Q: What chemical problem does this site pose for a binder?

A: The target, a lipoate–protein ligase from TACK group archaea, presents a largely helical surface where acidic side chains surround a tryptophan and an arginine. A binder has to cover the greasy parts while accommodating the charges. All structures and binding effects here are model predictions, so experiments might show something different.

Q: The target sequence is MKVIRSKAGKTLEIRLELDGNLIKEVEISGDFMVFPSDAIEELERKLKGRALGEHEGVVREVLRKAELVGITEDDIIDAIWDVAGS

The starting nanobody, numbered sequentially along its chain, is QVQLVESGGGLVQAGDSLRLSCAASGRTDSISWMGWFRQAPGKERERVASIEWSDGITDYADSVKGRFTISRDNAKRTLYLQMNTLKPEDTAVYYCAALDENSQLYWGQGTQVTVSS

The two are predicted to dock like this:
């Protein structure tokens, strides 16, 4: 698990497990808000089995219908890159 | 191993354009994704633009959308970044990055872009 601070000062936590370049597990949490409330769970589910790098498009697609407060789609995309690069 | 070499950086004035290039060499047949990151003094490295190598799907950070265009030449394994309408806040070292099939991320040494007002 890695804790990353958003540009708005909110905390974004990422737990990422990879199998080769495929996302095996991902957990996304923090003190931000999202509407509808299950949008992050849907994103986590949709990311499983996707290649790293493809997460950029998946984040855009799933969260297009969601409202984020405290973080942006860019913050989530970048946080996954940061965790994967460590 | 993959080697990445950036070029095209320089000193320009606000409103100018620059085109960055990144030549990939070595074992490039397993590259699945390439992108540009940048790091300004005192700031964290941030993603600028990316392209999925096989299907050409692109993504842009909100701060550059509409001004920057990422592109590629598949045959040459070369990545480009066309930067239009440059602003002082675009000043940074720009890094090319590539991802291989084992989630190994390769970095170039970077090229400086400086935009004066």
């Amino acid at each position: 698990m890695k804790v990353i601070r958003s540009k708005a000062g909110k905390t974004l936590e990422i737990r990422l497990e990879l199998d080769g370049n495929l996302i095996k597990e991902v957990e996304i949490s923090g003190d931000f808000m999202v509407f509808p409330s299950d949008a992050i769970e849907e994103l986590e589910r949709k990311l499983k089995g996707r290649a790293l790098g493809e997460h950029e498009g998946v984040v855009r697609e799933v969260l297009r219908k969601a409202e984020l407060v405290g973080i942006t789609e860019d913050d989530i995309i970048d946080a996954i890159w940061d965790v994967a690069g460590s | 191993q993959v080697q990445l070499v950036e070029s095209g950086g320089g000193l320009v004035q606000a409103g100018d354009s620059l085109r960055l290039s990144c030549a990939a060499s070595g074992r490039t047949d397993s590259i699945s994704w390439m992108g540009w990151f940048r790091q300004a003094p005192g700031k964290e490295r941030e993603r600028v633009a990316s392209i999925e190598w096989s299907d050409g799907i692109t993504d842009y950070a909100d701060s550059v959308k509409g001004r920057f265009t990422i592109s590629r030449d598949n045959a040459k394994r070369t990545l480009y970044l066309q930067m239009n309408t440059l602003k002082p806040e675009d000043t940074a070292v720009y890094y090319c990055a590539a991802l291989d099939e084992n989630s190994q991320l390769y970095w170039g040494q970077g090229t400086q872009v400086t935009v004066s007002s």

Each candidate makes swaps in the nanobody's parent sequence, the best design so far. Should I prioritize tryptophan in place of Ser50 with phenylalanine in place of Leu99?

A: No, predicted binding falls sharply. In the parent, Ser50 of CDR2 hydrogen-bonds to target Glu56, and Leu99 of CDR3 rests against target Leu52 and Trp81. The candidate has no reliable placement, so its contacts are unknown, but the larger rings may crowd the interface.

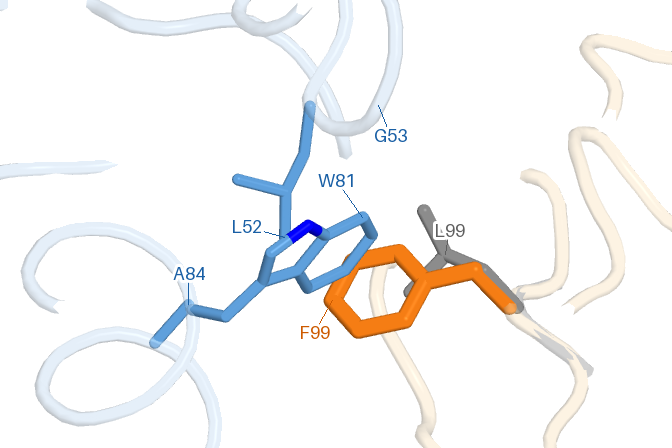
Phenylalanine in place of Leu99, overlaid on the parent pose near target Leu52 and Trp81, with the old side chain gray, the new one orange and target residues blue. Each close-up shows one of several predicted models, with close polar atoms joined by dashes; the description keeps to bonds found in a majority of the models.

Q: Is binding preserved with tyrosine in place of Trp33 and serine in place of Glu101?

A: No, predicted binding is reduced. Trp33 in CDR1 covers target Gly53, Glu56 and Trp81 and hydrogen-bonds to that glutamate, while Glu101 in CDR3 only grazes target Gly20 and Asn21. The new pose is uncertain, but tyrosine may not reproduce the indole's breadth and bonding geometry.

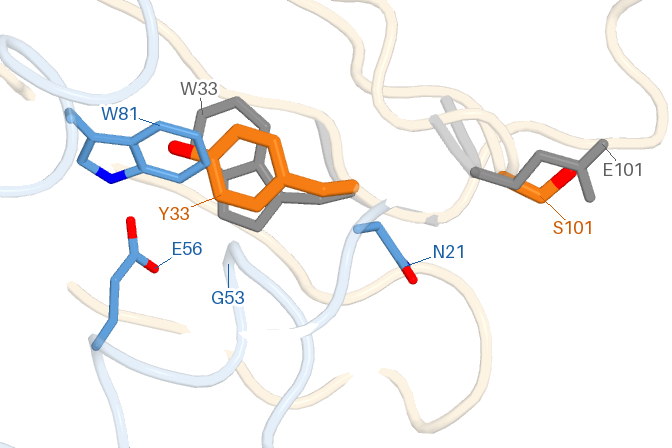
Tyrosine in place of Trp33 and serine in place of Glu101, overlaid near target Asn21, Glu56 and Trp81.

Q: Is isoleucine in place of Asp59 with glutamine in place of Asn102 worse than the parent?

A: Yes, it is predicted to bind worse. Asp59 in CDR2 forms a salt bridge with target Arg60, though it lies near the target's acidic Glu56 and Asp74. Asn102 in CDR3 just brushes target Gly20 and Asn21. No dependable pose emerges, perhaps because isoleucine offers the arginine no polar partner.

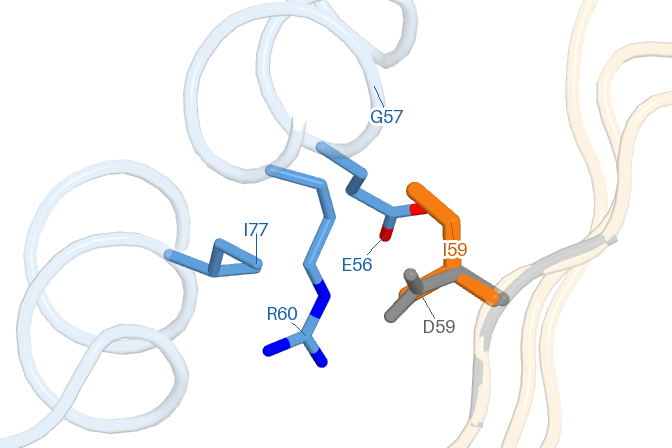
Isoleucine in place of Asp59, overlaid near target Glu56, Arg60 and Ile77.

Q: True or false: threonine in place of Asp59 with aspartate in place of Ser103 weakens binding.

A: True, it is predicted to be much weaker. Ser103 in CDR3 hydrogen-bonds to the backbone of target Gly20. The candidate's placement is unresolved, but aspartate lacks serine's donor hydroxyl, and short, branched threonine may serve target Arg60 poorly.

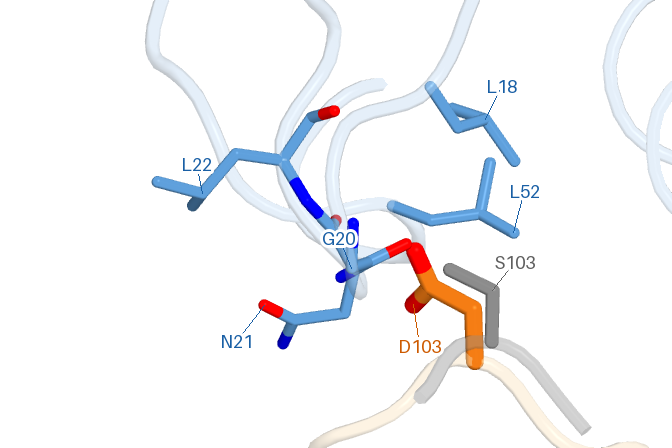
Aspartate in place of Ser103, overlaid near target Gly20, Asn21 and Leu22.

Q: How does tyrosine in place of both Trp33 and Leu99 compare with the parent?

A: It falls far short in predicted affinity. Both original residues press on target Trp81, so this disturbs the hydrophobic patch at two points. With no trustworthy pose, the blame cannot be divided.

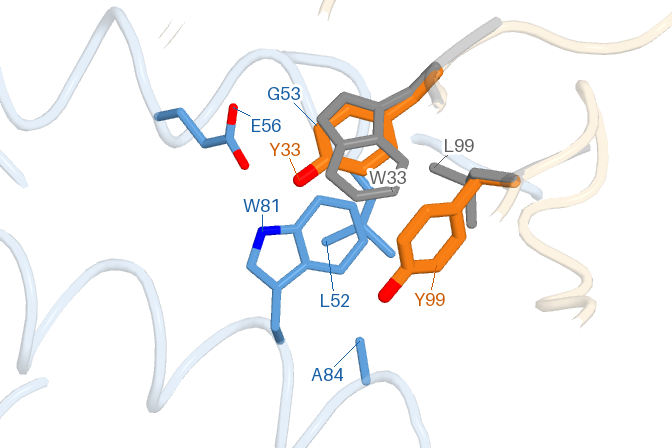
Tyrosine in place of Trp33 and Leu99, overlaid near target Leu52, Glu56 and Trp81.

Q: Describe the change from tryptophan in place of Asp59 with glycine in place of Asn102.

A: Predicted affinity drops steeply, and the binding position becomes unclear. A bulky ring replaces the charged partner of target Arg60, and glycine may loosen CDR3. Either could contribute.

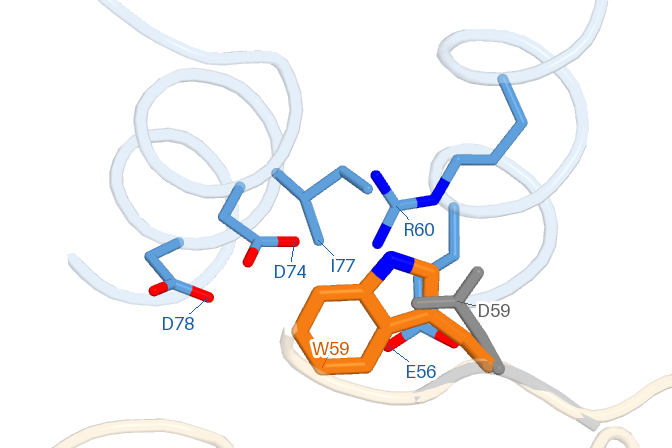
Tryptophan in place of Asp59, overlaid near target Glu56, Arg60 and Asp74.

Q: Should I prioritize asparagine in place of Trp33 with histidine in place of Glu52?

A: No, expected binding falls a long way. The nanobody's Glu52, in CDR2, lies against target Glu54, so removing its charge could ease repulsion. But asparagine gives up the broad ring that meets target Trp81, which may outweigh any relief. The new contacts cannot be established.

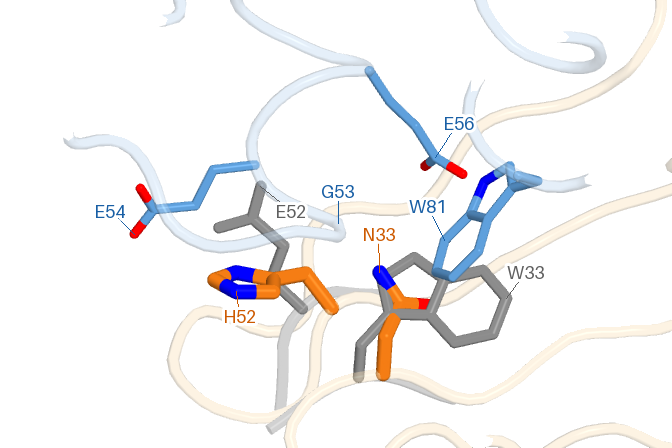
Asparagine in place of Trp33 and histidine in place of Glu52, near target Glu54, Glu56 and Trp81.

Q: Is binding preserved with arginine in place of Ser50 and tryptophan in place of Asp59?

A: No, it is greatly reduced in the prediction, with no convincing pose. Arginine could in principle pair with target Glu56, but it may be too long for a spot that serine already reaches from. The salt bridge to target Arg60 is also forfeited.

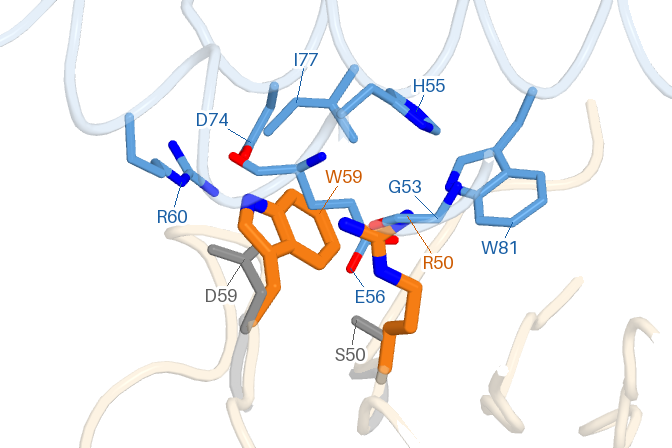
Arginine in place of Ser50 and tryptophan in place of Asp59, overlaid near target Glu56, Arg60 and Trp81.

Q: Is glycine in place of Asp55 with aspartate in place of Glu101 worse than the parent?

A: No, it is predicted to bind better, and it becomes the parent sequence. Position 55 in CDR2 has no lasting target contact before or after, and Asp101 only skims target Asn21, so local contacts don't explain the gain. In the framework, Phe37 now meets target Trp81 and Arg47 meets target Glu56, suggesting a small shift in seating.

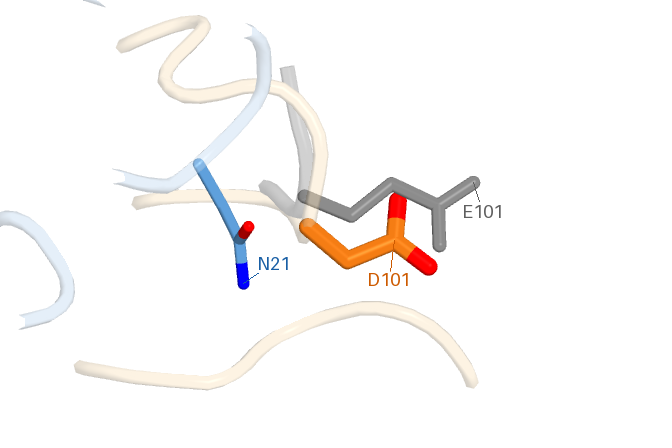
Aspartate in place of Glu101, beside target Asn21.

Q: True or false: threonine in place of Ser32 with asparagine in place of Asp59 weakens binding.

A: False, predicted binding strengthens, and both swaps carry forward. Position 32 in CDR1 makes no steady contact either way. Asn59 trades the salt bridge for hydrogen bonds to target Arg60 and the backbone of target Glu56, plausibly keeping a grip without repelling nearby acids. Framework Asp62 gains a salt bridge to target Arg60, while the recent Phe37 and Arg47 contacts disappear.

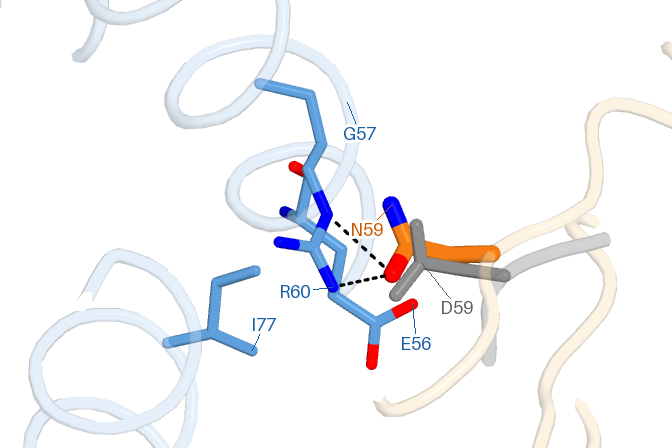
Asparagine in place of Asp59, near target Glu56 and Arg60.

Q: How does lysine in place of Leu99 with serine in place of Asp101 compare with the parent?

A: Its predicted affinity is far lower. Asp101 has little contact to lose, but lysine brings a charge to where leucine nestles against target Leu52 and Trp81. That is a plausible cost, though the pose is too uncertain to confirm it.

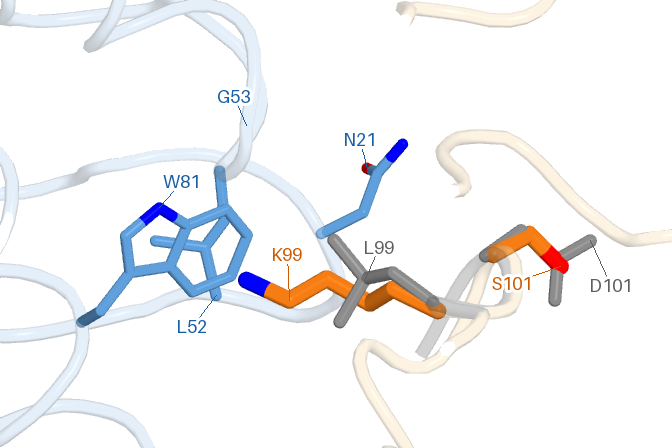
Lysine in place of Leu99 and serine in place of Asp101, overlaid near target Asn21, Leu52 and Trp81.

Q: Describe the change from serine in place of Asp101 with aspartate in place of Ser103.

A: Predicted affinity falls heavily, without a settled pose. Moving the negative charge along CDR3 removes the hydroxyl that bonds to target Gly20, and may leave a carboxylate facing backbone oxygens.

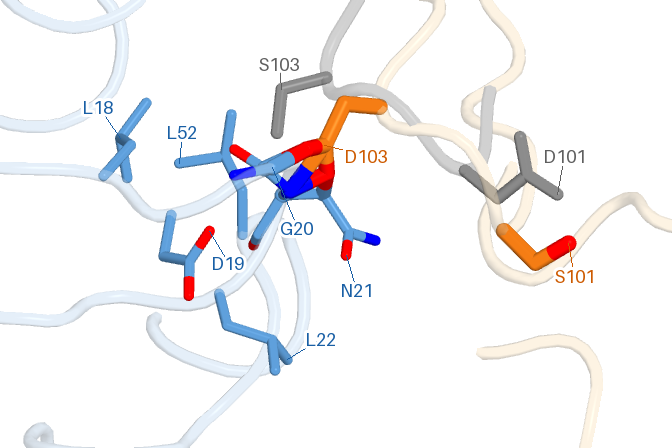
Serine in place of Asp101 and aspartate in place of Ser103, near target Gly20 and Asn21.

Q: Should I prioritize asparagine in place of Asp101 with aspartate in place of Ser103?

A: No, modelled binding is far weaker and the placement is doubtful. Preserving aspartate's shape at 101 does not rescue the pair. That points toward losing Ser103's bond to target Gly20, although neither swap is isolated.

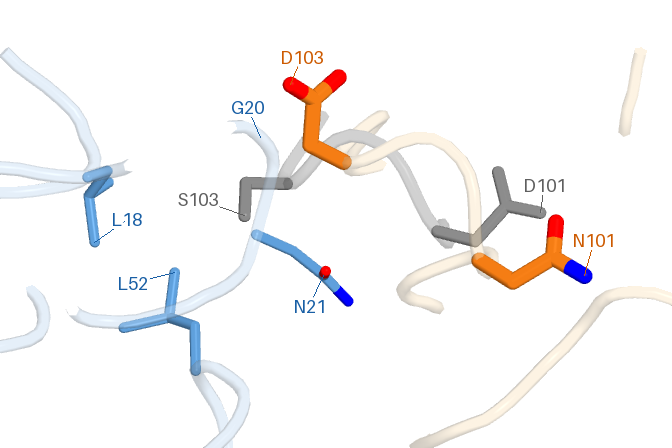
Asparagine in place of Asp101 and aspartate in place of Ser103, near target Gly20 and Asn21.

Q: Is binding preserved with lysine in place of Trp33 and aspartate in place of Asn59?

A: No, predicted binding is much reduced, and no firm pose is found. Lysine might attract target Glu56, but it cannot supply a flat face for target Gly53 and Trp81. Aspartate at 59 appears in earlier parents, making the lost tryptophan the likelier cause.

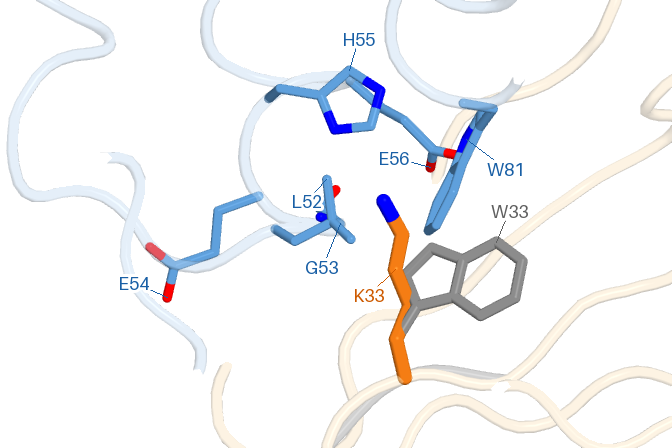
Lysine in place of Trp33, overlaid near target Gly53, Glu56 and Trp81.

Q: Is tyrosine in place of Leu99 with asparagine in place of Ser103 worse than the parent?

A: Yes, far worse in predicted binding. Both replacements are larger, and may spoil leucine's fit against target Leu52 and Trp81 or serine's bond to target Gly20. Where they would sit is unknown.

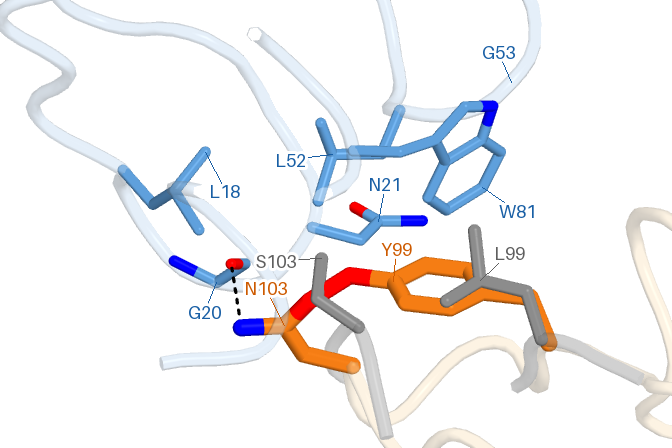
Tyrosine in place of Leu99 and asparagine in place of Ser103, near target Gly20, Leu52 and Trp81.

Q: True or false: glutamine in place of Glu52 with aspartate in place of Asn59 weakens binding.

A: False, it is predicted to bind more strongly, and both swaps are kept. Gln52 lightly touches target Gly53 and Glu54, without glutamate's like-charge clash. Asp59 regains its salt bridge to target Arg60, along with its acidic neighbours. Phe37 again meets target Trp81 and Arg47 meets target Glu56, while salt bridges from Arg47 to target Asp78 and from Asp62 to target Arg60 are lost. Charge relief at 52 is a plausible reason, but the swaps come together.

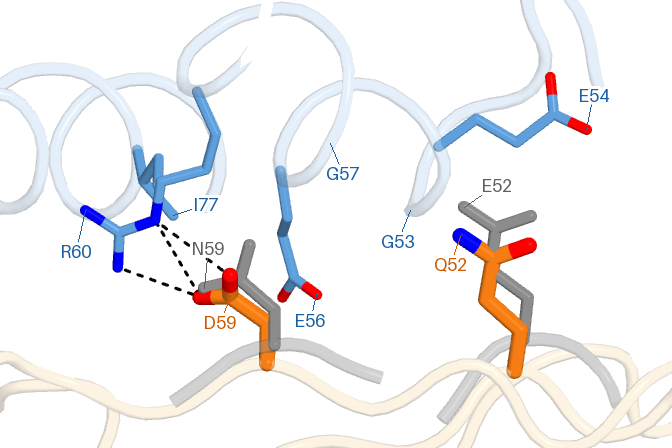
Glutamine in place of Glu52 and aspartate in place of Asn59, near target Glu54, Glu56 and Arg60.

Q: Which design is best overall?

A: That last candidate, which is predicted to bind far better than the start and has a confidently modelled interface. It differs by Thr32, Gln52, Gly55 and Asp101, and its sequence is QVQLVESGGGLVQAGDSLRLSCAASGRTDSITWMGWFRQAPGKERERVASIQWSGGITDYADSVKGRFTISRDNAKRTLYLQMNTLKPEDTAVYYCAALDDNSQLYWGQGTQVTVSS

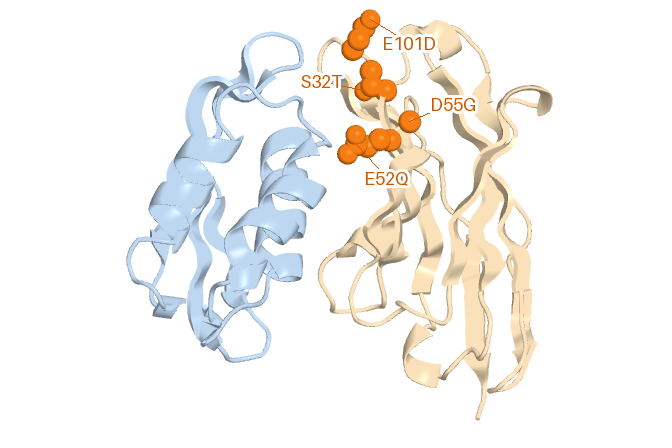
The final complex, with the target pale blue, the binder pale orange and side chains that differ from the start as orange spheres.

Q: What does this target want from a binder?

A: The predictions favor hydrophobic cover for target Trp81 from the nanobody's Trp33, Phe37, Leu99 and Leu105. They favor small hydroxyls at 50 and 103, bonding to target Glu56 and Gly20, and aspartate or asparagine at 59 facing target Arg60. The nanobody's Arg47 pairs with target Glu56 and Asp74, its backbone at 60 and 62 bonds to target Arg60 and Asp74, and neutral glutamine appears to suit position 52.

They disfavor replacing Trp33, putting aromatics or lysine at 99, enlarging 50 or 103, and branched or bulky residues at 59. Because the swaps all come in pairs, these preferences remain inferences.